# Swapping side chains on a minibinder for a bacterial CoA pyrophosphatase

The surface this binder covers on its target, a bacterial CoA pyrophosphatase, is built from strands, loops and the start of a helix. It mixes aromatic and other nonpolar side chains with several positively charged arginines. The binder, 63 residues long, meets it with an N-terminal loop and three helices.

Target sequence: MTTAIADELRRRLAGDEASANVDLAHETEAAVLVPLFLVGEELHAVFTKRREDMRRHPGEISFPGGRRDHEREPLQTTALREAEEEVGLTPASVELVGTLAPVRTFVTGYVIYPHVGLIPRPDTDWVVSENEVAQVMELPLKALVAGFDKRPVTRRGMTWSTDSYVVGDHFIWGATARILGDLLERIGPLGSA

Starting binder: FNPPIFSPEDLKMLSDRLRRAKDAGSIQAMKDVLDVLGVDPDEQDEYIANVDERFEQLRQLYQ

This is the structural model for those sequences.
């Protein structure tokens, strides 16, 4: 089972395209893990939700990830290390199956490198970093596809249109929505099963 | 870790709004725009202190 889905994911994720040419004086490289697992034939993705009482990014939904610990840390290692720290996911349990297009944030000066990993279906509670993570969410890709729209967001009297995914009371936008959109486009019918 | 992503048109709109806030001398209005742009609260004072250089950086992104 896992071998067949892993092979298909590898095929669909092969040949990732490089990021656009944007000249930023200084960029901080970050990596995220996009953890996927099967429930029956249905793929699910794992997300974290930050605590609402945090000063930075309260309540925001993202994939596990963060910055390099040092200049020479491989980004794949960064993704796995941050996932272990944030949700307790053991690196050895992750089968990396590909990458997605890097996401440049421009204003905040980050380049985010997404890594897609297939994991065993979780059968125990997640071990979270309680200082930062309020919740770990396991969302079916089918529900995410159904919840997509370009939605207006108003903050501080300013309104713009953003790609978003709504599943229940969860609102996914920003860089996370961009990464999710690339994933869903590349894996095609696997996200709709 | 979920920074916002903007189109060139939205970046230009936000950059123009930041410039109007600076020209009006309103630090709070500048901080409101920086918050929308995803600039960390801890970094906003430094951003404002270097705002003229930051306008050039924004211009490169939407042009």
């Amino acid at each position: 089972m896992t071998t067949a889905i892993a092979d298909e994911l590898r095929r669909r994720l092969a040949g990732d395209e490089a990021s656009a040419n944007v000249d930023l004086a200084h960029e901080t490289e970050a990596a995220v893990l996009v953890p996927l697992f099967l429930v029956g034939e249905e793929l699910h993705a794992v997300f974290t939700k930050r605590r609402e009482d945090m000063r930075r990014h309260p309540g925001e939904i993202s994939f596990p990830g963060g910055r390099r610990d040092h200049e020479r840390e491989p980004l794949q290692t960064t993704a796995l290390r941050e996932a272990e720290e944030e949700v307790g996911l053991t690196p050895a349990s992750v089968e990396l199956v590909g990458t997605l297009a890097p996401v440049r944030t421009f204003v905040t000066g980050y380049v985010i490198y997404p890594h897609v990993g297939l994991i065993p279906r979780p059968d125990t509670d997640w071990v979270v970093s309680e200082n930062e993570v309020a919740q770990v969410m396991e969302l079916p890709l089918k529900a995410l596809v159904a919840g997509f729209d370009k939605r207006p967001v108003t903050r501080r009297g300013m309104t713009w249109s953003t790609d978003s995914y709504v599943v229940g009371d969860h609102f996914i936008w920003g860089a996370t929505a961009r990464i999710l959109g690339d994933l869903l486009e590349r894996i095609g019918p696997l996200g709709s099963a | 870790f979920n920074p916002p992503i903007f189109s060139p048109e939205d970046l230009k709109m936000l950059s123009d709004r930041l410039r109007r806030a600076k020209d009006a001398g309103s630090i709070q209005a500048m901080k409101d725009v920086l918050d929308v742009l995803g600039v960390d609260p801890d970094e906003q004072d430094e951003y404002i202190a270097n705002v003229d250089e930051r306008f050039e950086q924004l211009r490169q992104l939407y042009q």

Every structure and binding outcome here is a prediction, with no affinity measurement behind it. Each trial makes one or two swaps in the binder and is compared with the current lead, initially the starting design.

## Trial 1: F1→Y

With F1→Y, at the tip of the binder's N-terminal loop, predicted binding is essentially unchanged. Both rings lie against target Y110 and I112. Tyrosine gains contact with target H57 and a hydrogen bond to T108, but gives up A30 and a backbone hydrogen bond to S62. The exchange appears even, and F1 stays.

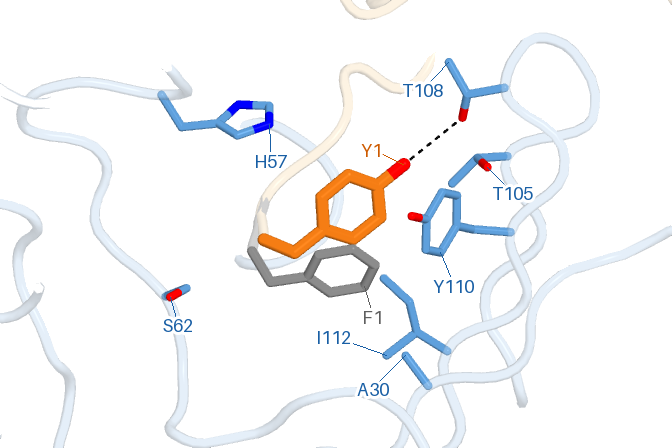
F1→Y near target H57, T108, Y110 and I112, with the old side chain gray, the new one orange and target residues blue. Here and below, any dashes link polar atoms that lie close in one sampled model; a bond that most other predictions lack is treated as absent in the text.

## Trial 2: P4→V and D32→L

The design carrying P4→V and D32→L is predicted to bind worse. In the loop, valine keeps proline's contact with target W173 and adds W160. In helix 2, leucine still touches target R156 but cannot form aspartate's salt bridge. The lost charge pair or a floppier loop could be responsible, and neither swap is kept.

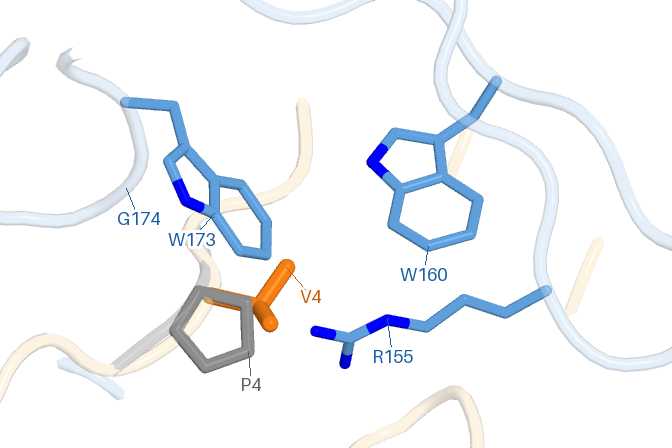
P4→V beside target W160 and W173.

## Trial 3: R17→D and V36→G

Together, R17→D and V36→G are predicted to bind far worse. Binder R17, in helix 1, lay against target M158, while V36, in helix 2, nestled among R155, R156, M158 and W160. The variant cannot be placed reliably, so its contacts are unknown. Glycine removes the side chain and tends to destabilize helices, a plausible cause, though the charge reversal may contribute. Both are discarded.

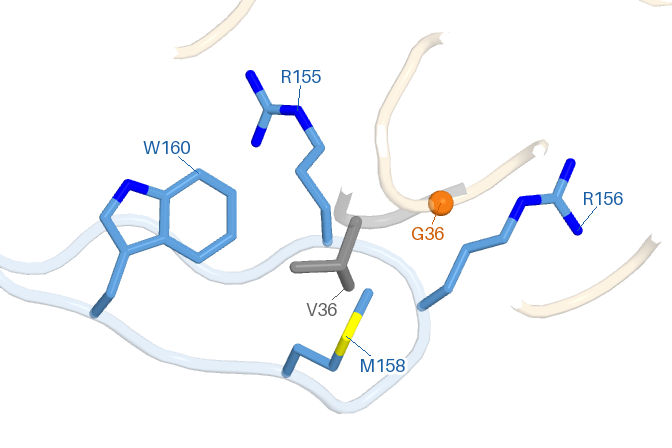
V36→G with target R155, R156, M158 and W160.

## Trial 4: P3→L and D10→N

Combining P3→L with D10→N gives a design predicted to bind better. Loop residue 3 keeps its contact with target T105 and its backbone hydrogen bond to A175, while leucine reaches T108 and Y110 in place of I112. In helix 1, asparagine stays against target W160 and adds a hydrogen bond to the S161 backbone. Binder F1 also gains contacts with target G65 and G66 and a backbone hydrogen bond to F63. Either swap could drive the gain, and both enter the current lead.

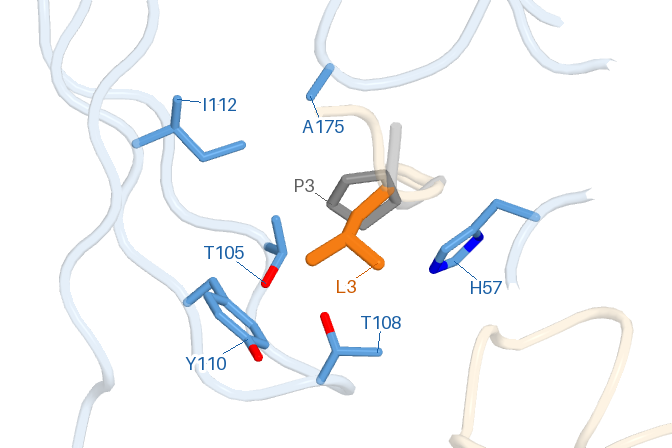
P3→L among target T105, T108, Y110, I112 and A175.

## Trial 5: N10→W and P41→W

Predicted binding is far worse with N10→W and P41→W. Tryptophan 10 touches target T159 and W160 but loses the hydrogen bond to S161. In helix 3, tryptophan 41 finds no lasting partner where proline met target R55. Binder L3 and I5 each lose a contact, and D42 loses its salt bridge to target R55. The bulky rings may unsettle the fit, and both are dropped.

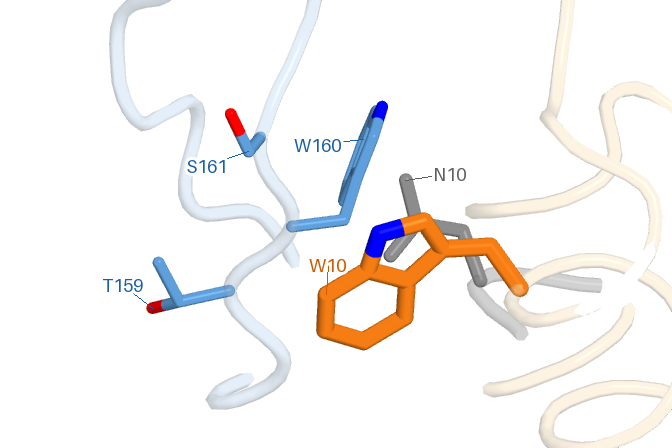
N10→W beside target T159, W160 and S161.

## Trial 6: F6→Y

The loop swap F6→Y leaves predicted binding about level. Either ring rests against target W160, and the added hydroxyl finds no new partner. The current lead retains F6.

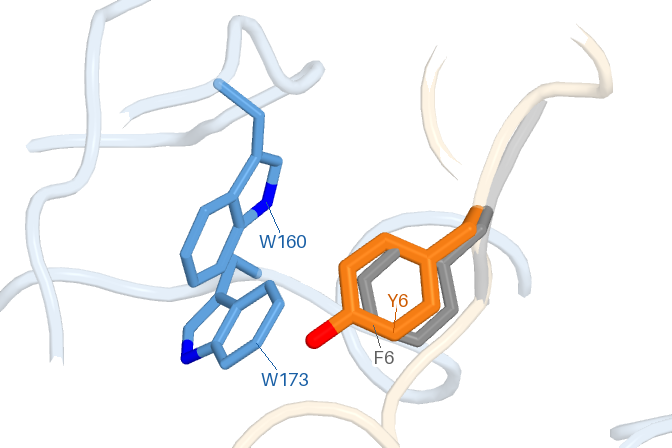
F6→Y near target W160 and W173.

## Trial 7: D32→S and D40→T

With D32→S and D40→T, the binder is predicted to bind worse. Serine in helix 2 still touches target R156, and threonine in the following loop still touches R56, but both salt bridges vanish. So do binder D42's bridge to target R55 and L3's contact with T108. As in trial 2, losing acidic partners for the arginines may be costly, though neither trial isolates one swap. The aspartates stay.

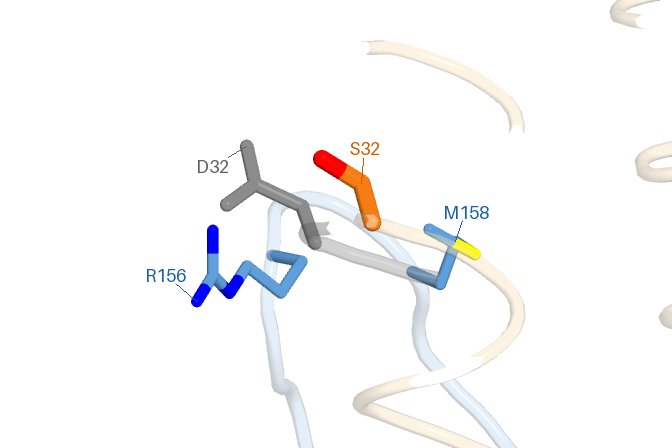
D32→S next to target R156 and M158.

## Trial 8: R17→H

On its own, R17→H makes little difference to predicted binding. Histidine meets target M158 as arginine did, suggesting that this contact needs no full positive charge. Binder P41 gains target R56, while L3 loses T108. The current lead is unchanged.

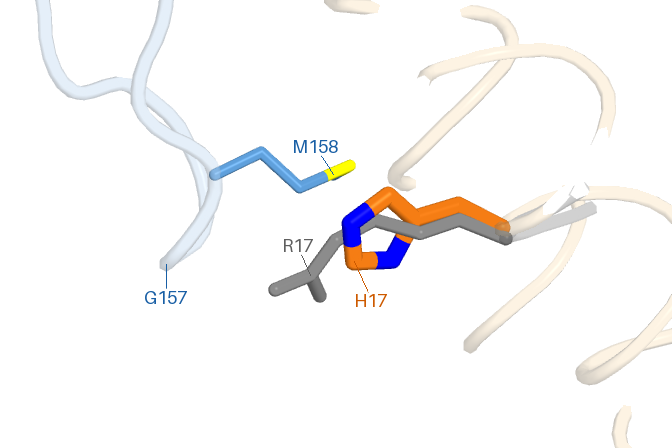
R17→H beside target G157 and M158.

## Trial 9: L61→P

L61→P, late in helix 3, is predicted to bind worse. Proline preserves the contact with target F106, yet binder D42 loses its salt bridge to target R56. Lacking a backbone amide hydrogen, proline may distort the helix and shift its seating. Leucine remains.

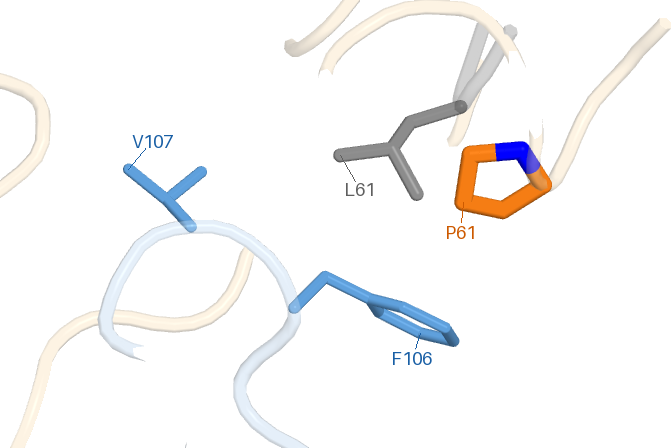
L61→P near target F106 and V107.

## Trial 10: L3→V and V36→R

The pair L3→V and V36→R is predicted to bind far worse. No dependable bound arrangement emerges, so only the old contacts offer clues. Valine may be too short to span target T105, T108 and Y110 as leucine did. Arginine brings bulk and positive charge to a spot flanked by target R155 and R156. Their effects cannot be separated, and neither is adopted.

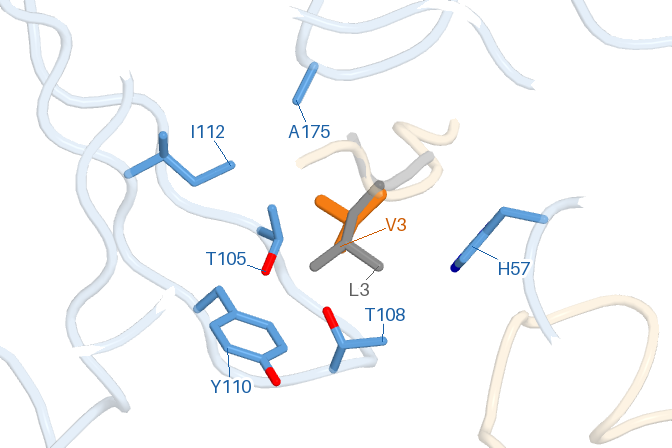
L3→V with target T105, T108, Y110 and A175.

## Trial 11: N2→S and R17→H

A binder with N2→S and R17→H is predicted to bind better. Asparagine 2 hydrogen-bonded to target E60 and T176 and to the backbone of W173, A175 and T176, whereas serine only grazes its surroundings. Histidine 17 keeps target M158, and binder F6 and M13 gain contacts with W173 and W160, respectively.

Since R17→H alone was neutral, N2→S is the likelier cause. Its own contacts do not explain the gain, but a smaller residue may let the loop settle more comfortably. Both swaps join the current lead.

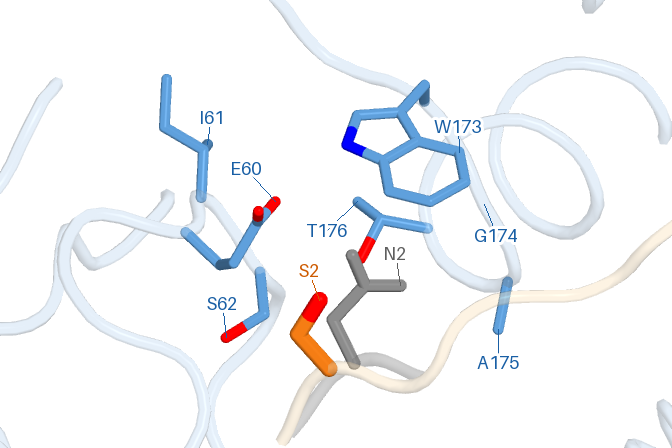
N2→S near target E60, S62, W173, A175 and T176.

## Trial 12: D42→Q and L58→V

Making D42→Q and L58→V in helix 3 yields a design predicted to bind worse. Aspartate formed salt bridges with target R55 and R56, while neutral glutamine holds no steady contact. Residue 58 only brushes target V107 either way, and binder F6 loses target W173. The missing charge is the more obvious suspect, although valine also suits helices less well. Neither swap is retained.

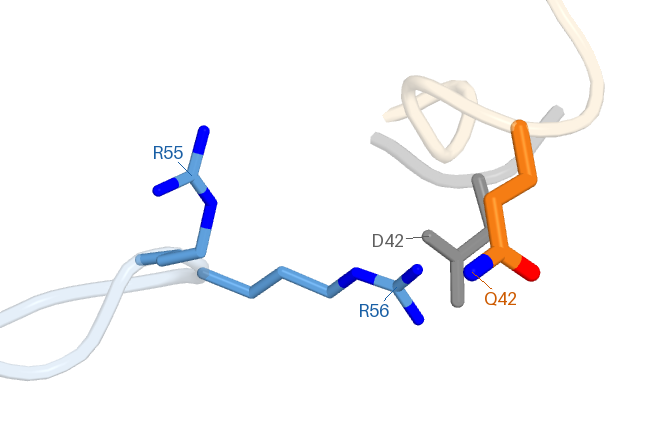
D42→Q beside target R55 and R56.

## Trial 13: F1→M

After F1→M, predicted binding is far worse. Methionine keeps the backbone hydrogen bonds to target S62 and F63 and the contact with Y110, but loses A30, G65, G66 and I112. Binder F6 also loses target W173, and new contacts from S2 to target E60 and D35 to R155 do not compensate. Given that tyrosine was tolerated, this pocket seems to need a broad, flat ring. F1 is kept.

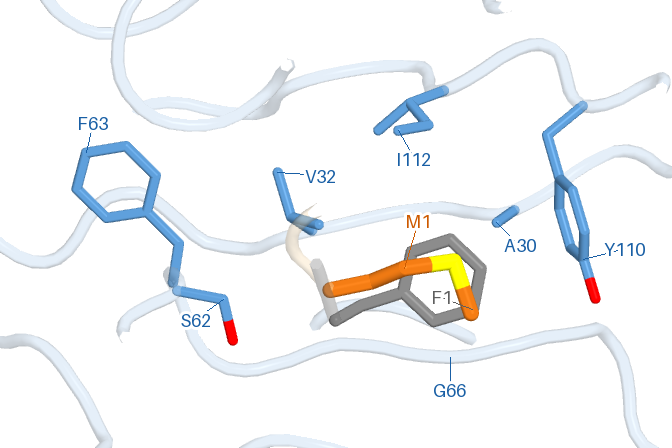
F1→M among target A30, S62, F63, G66, Y110 and I112.

## Trial 14: D35→F

The helix 2 swap D35→F is predicted to bind better. Phenylalanine gives up the salt bridge to target R156 but stays against that residue and also reaches P58. Binder P41 gains target R56 too. Aromatic rings pair well with both proline and arginine, and this packing plausibly outweighs the lost bridge, especially as binder D32 still supplies one. F35 becomes part of the current lead.

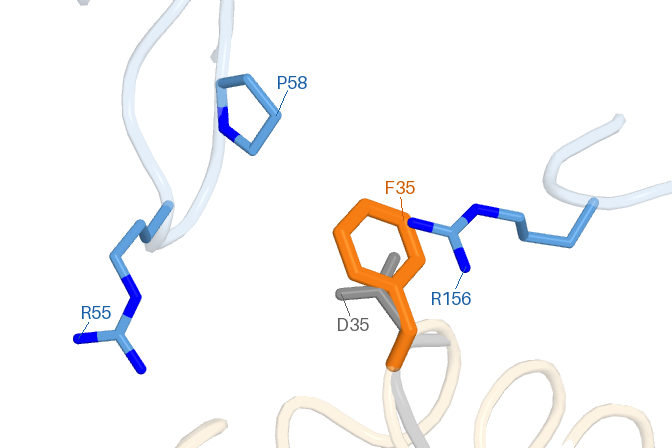
D35→F with target R55, P58 and R156.

## Trial 15: L37→S and P41→S

With L37→S and P41→S in place, the design is predicted to bind far worse. Serine 37, in helix 2, still meets target V107 but offers little nonpolar surface. Serine 41 just skims target R55, where proline contacted both R55 and R56. Binder V36 picks up target M158, but L3, F6 and F35 each lose a contact. The scattered losses suggest a loosened fit, and both swaps are set aside.

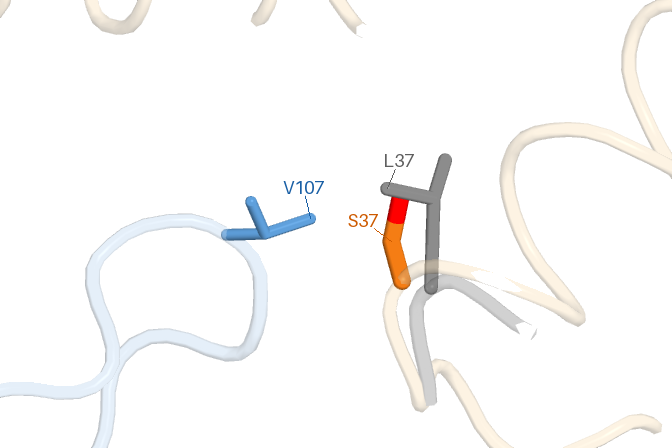
L37→S next to target V107.

## Trial 16: V36→E

V36→E is predicted to bind far worse. The contacts do not explain this: glutamate keeps target R155, R156 and W160, adds M158 and forms a salt bridge with R156, while binder L14 gains W160. Partly burying a charge may cost more than the bridge returns. Designs with glycine or arginine here also fared badly, albeit alongside other swaps, consistent with a need for compact nonpolar bulk. V36 stays.

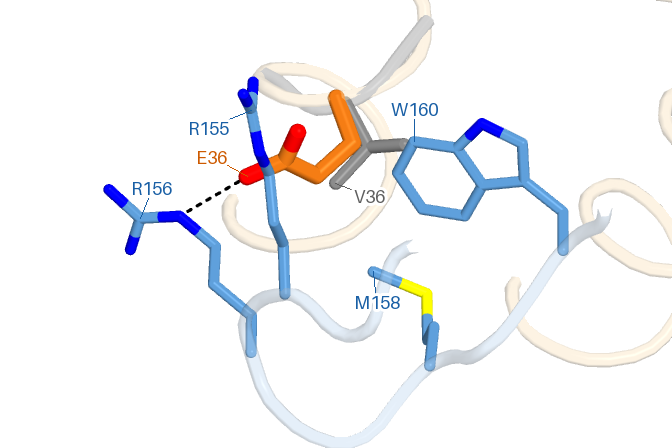
V36→E among target R155, R156, M158 and W160.

## The resulting design

The best design comes from trial 14 and carries N2→S, P3→L, D10→N, R17→H and D35→F. It is predicted to bind far better than the start, with a confidently modelled interface.

Final binder: FSLPIFSPENLKMLSDHLRRAKDAGSIQAMKDVLFVLGVDPDEQDEYIANVDERFEQLRQLYQ

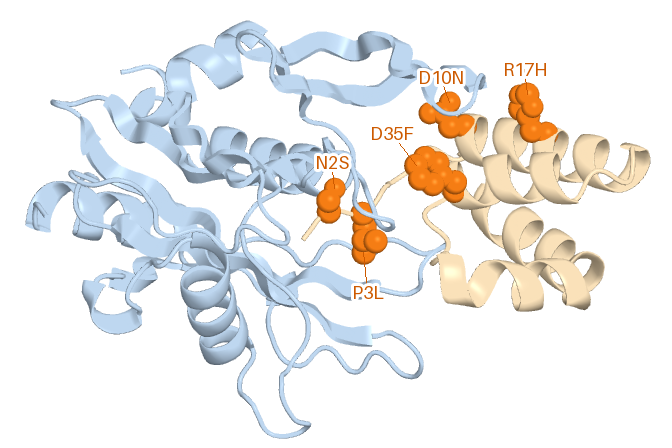
The final complex, with the target pale blue, the binder pale orange and side chains that differ from the start as orange spheres.

## What this target wants from a binder

In the N-terminal loop, the predictions favor an aromatic ring at position 1 against target Y110 and I112, and probably a small residue at 2. Leucine at 3, beside target T105, T108 and Y110, and asparagine at 10, bonded to S161, are favored as a pair. An aromatic at 6 suits target W160, while 17 accepts arginine or histidine.

Further along, they favor phenylalanine at 35 against target P58 and R156, and compact, nonpolar valine at 36. Paired swaps also support keeping leucine at 37, proline at 41 and aspartates at 32, 40 and 42, the acids facing target R156, R56 and R55.

The predictions argue against losing the ring at 1, placing charge or glycine at 36, putting proline at 61, or installing tryptophans at both 10 and 41. Extra hydrogen bonds and salt bridges do not by themselves improve predicted binding: at positions 2 and 35, the favored designs give some up while gaining nonpolar contacts.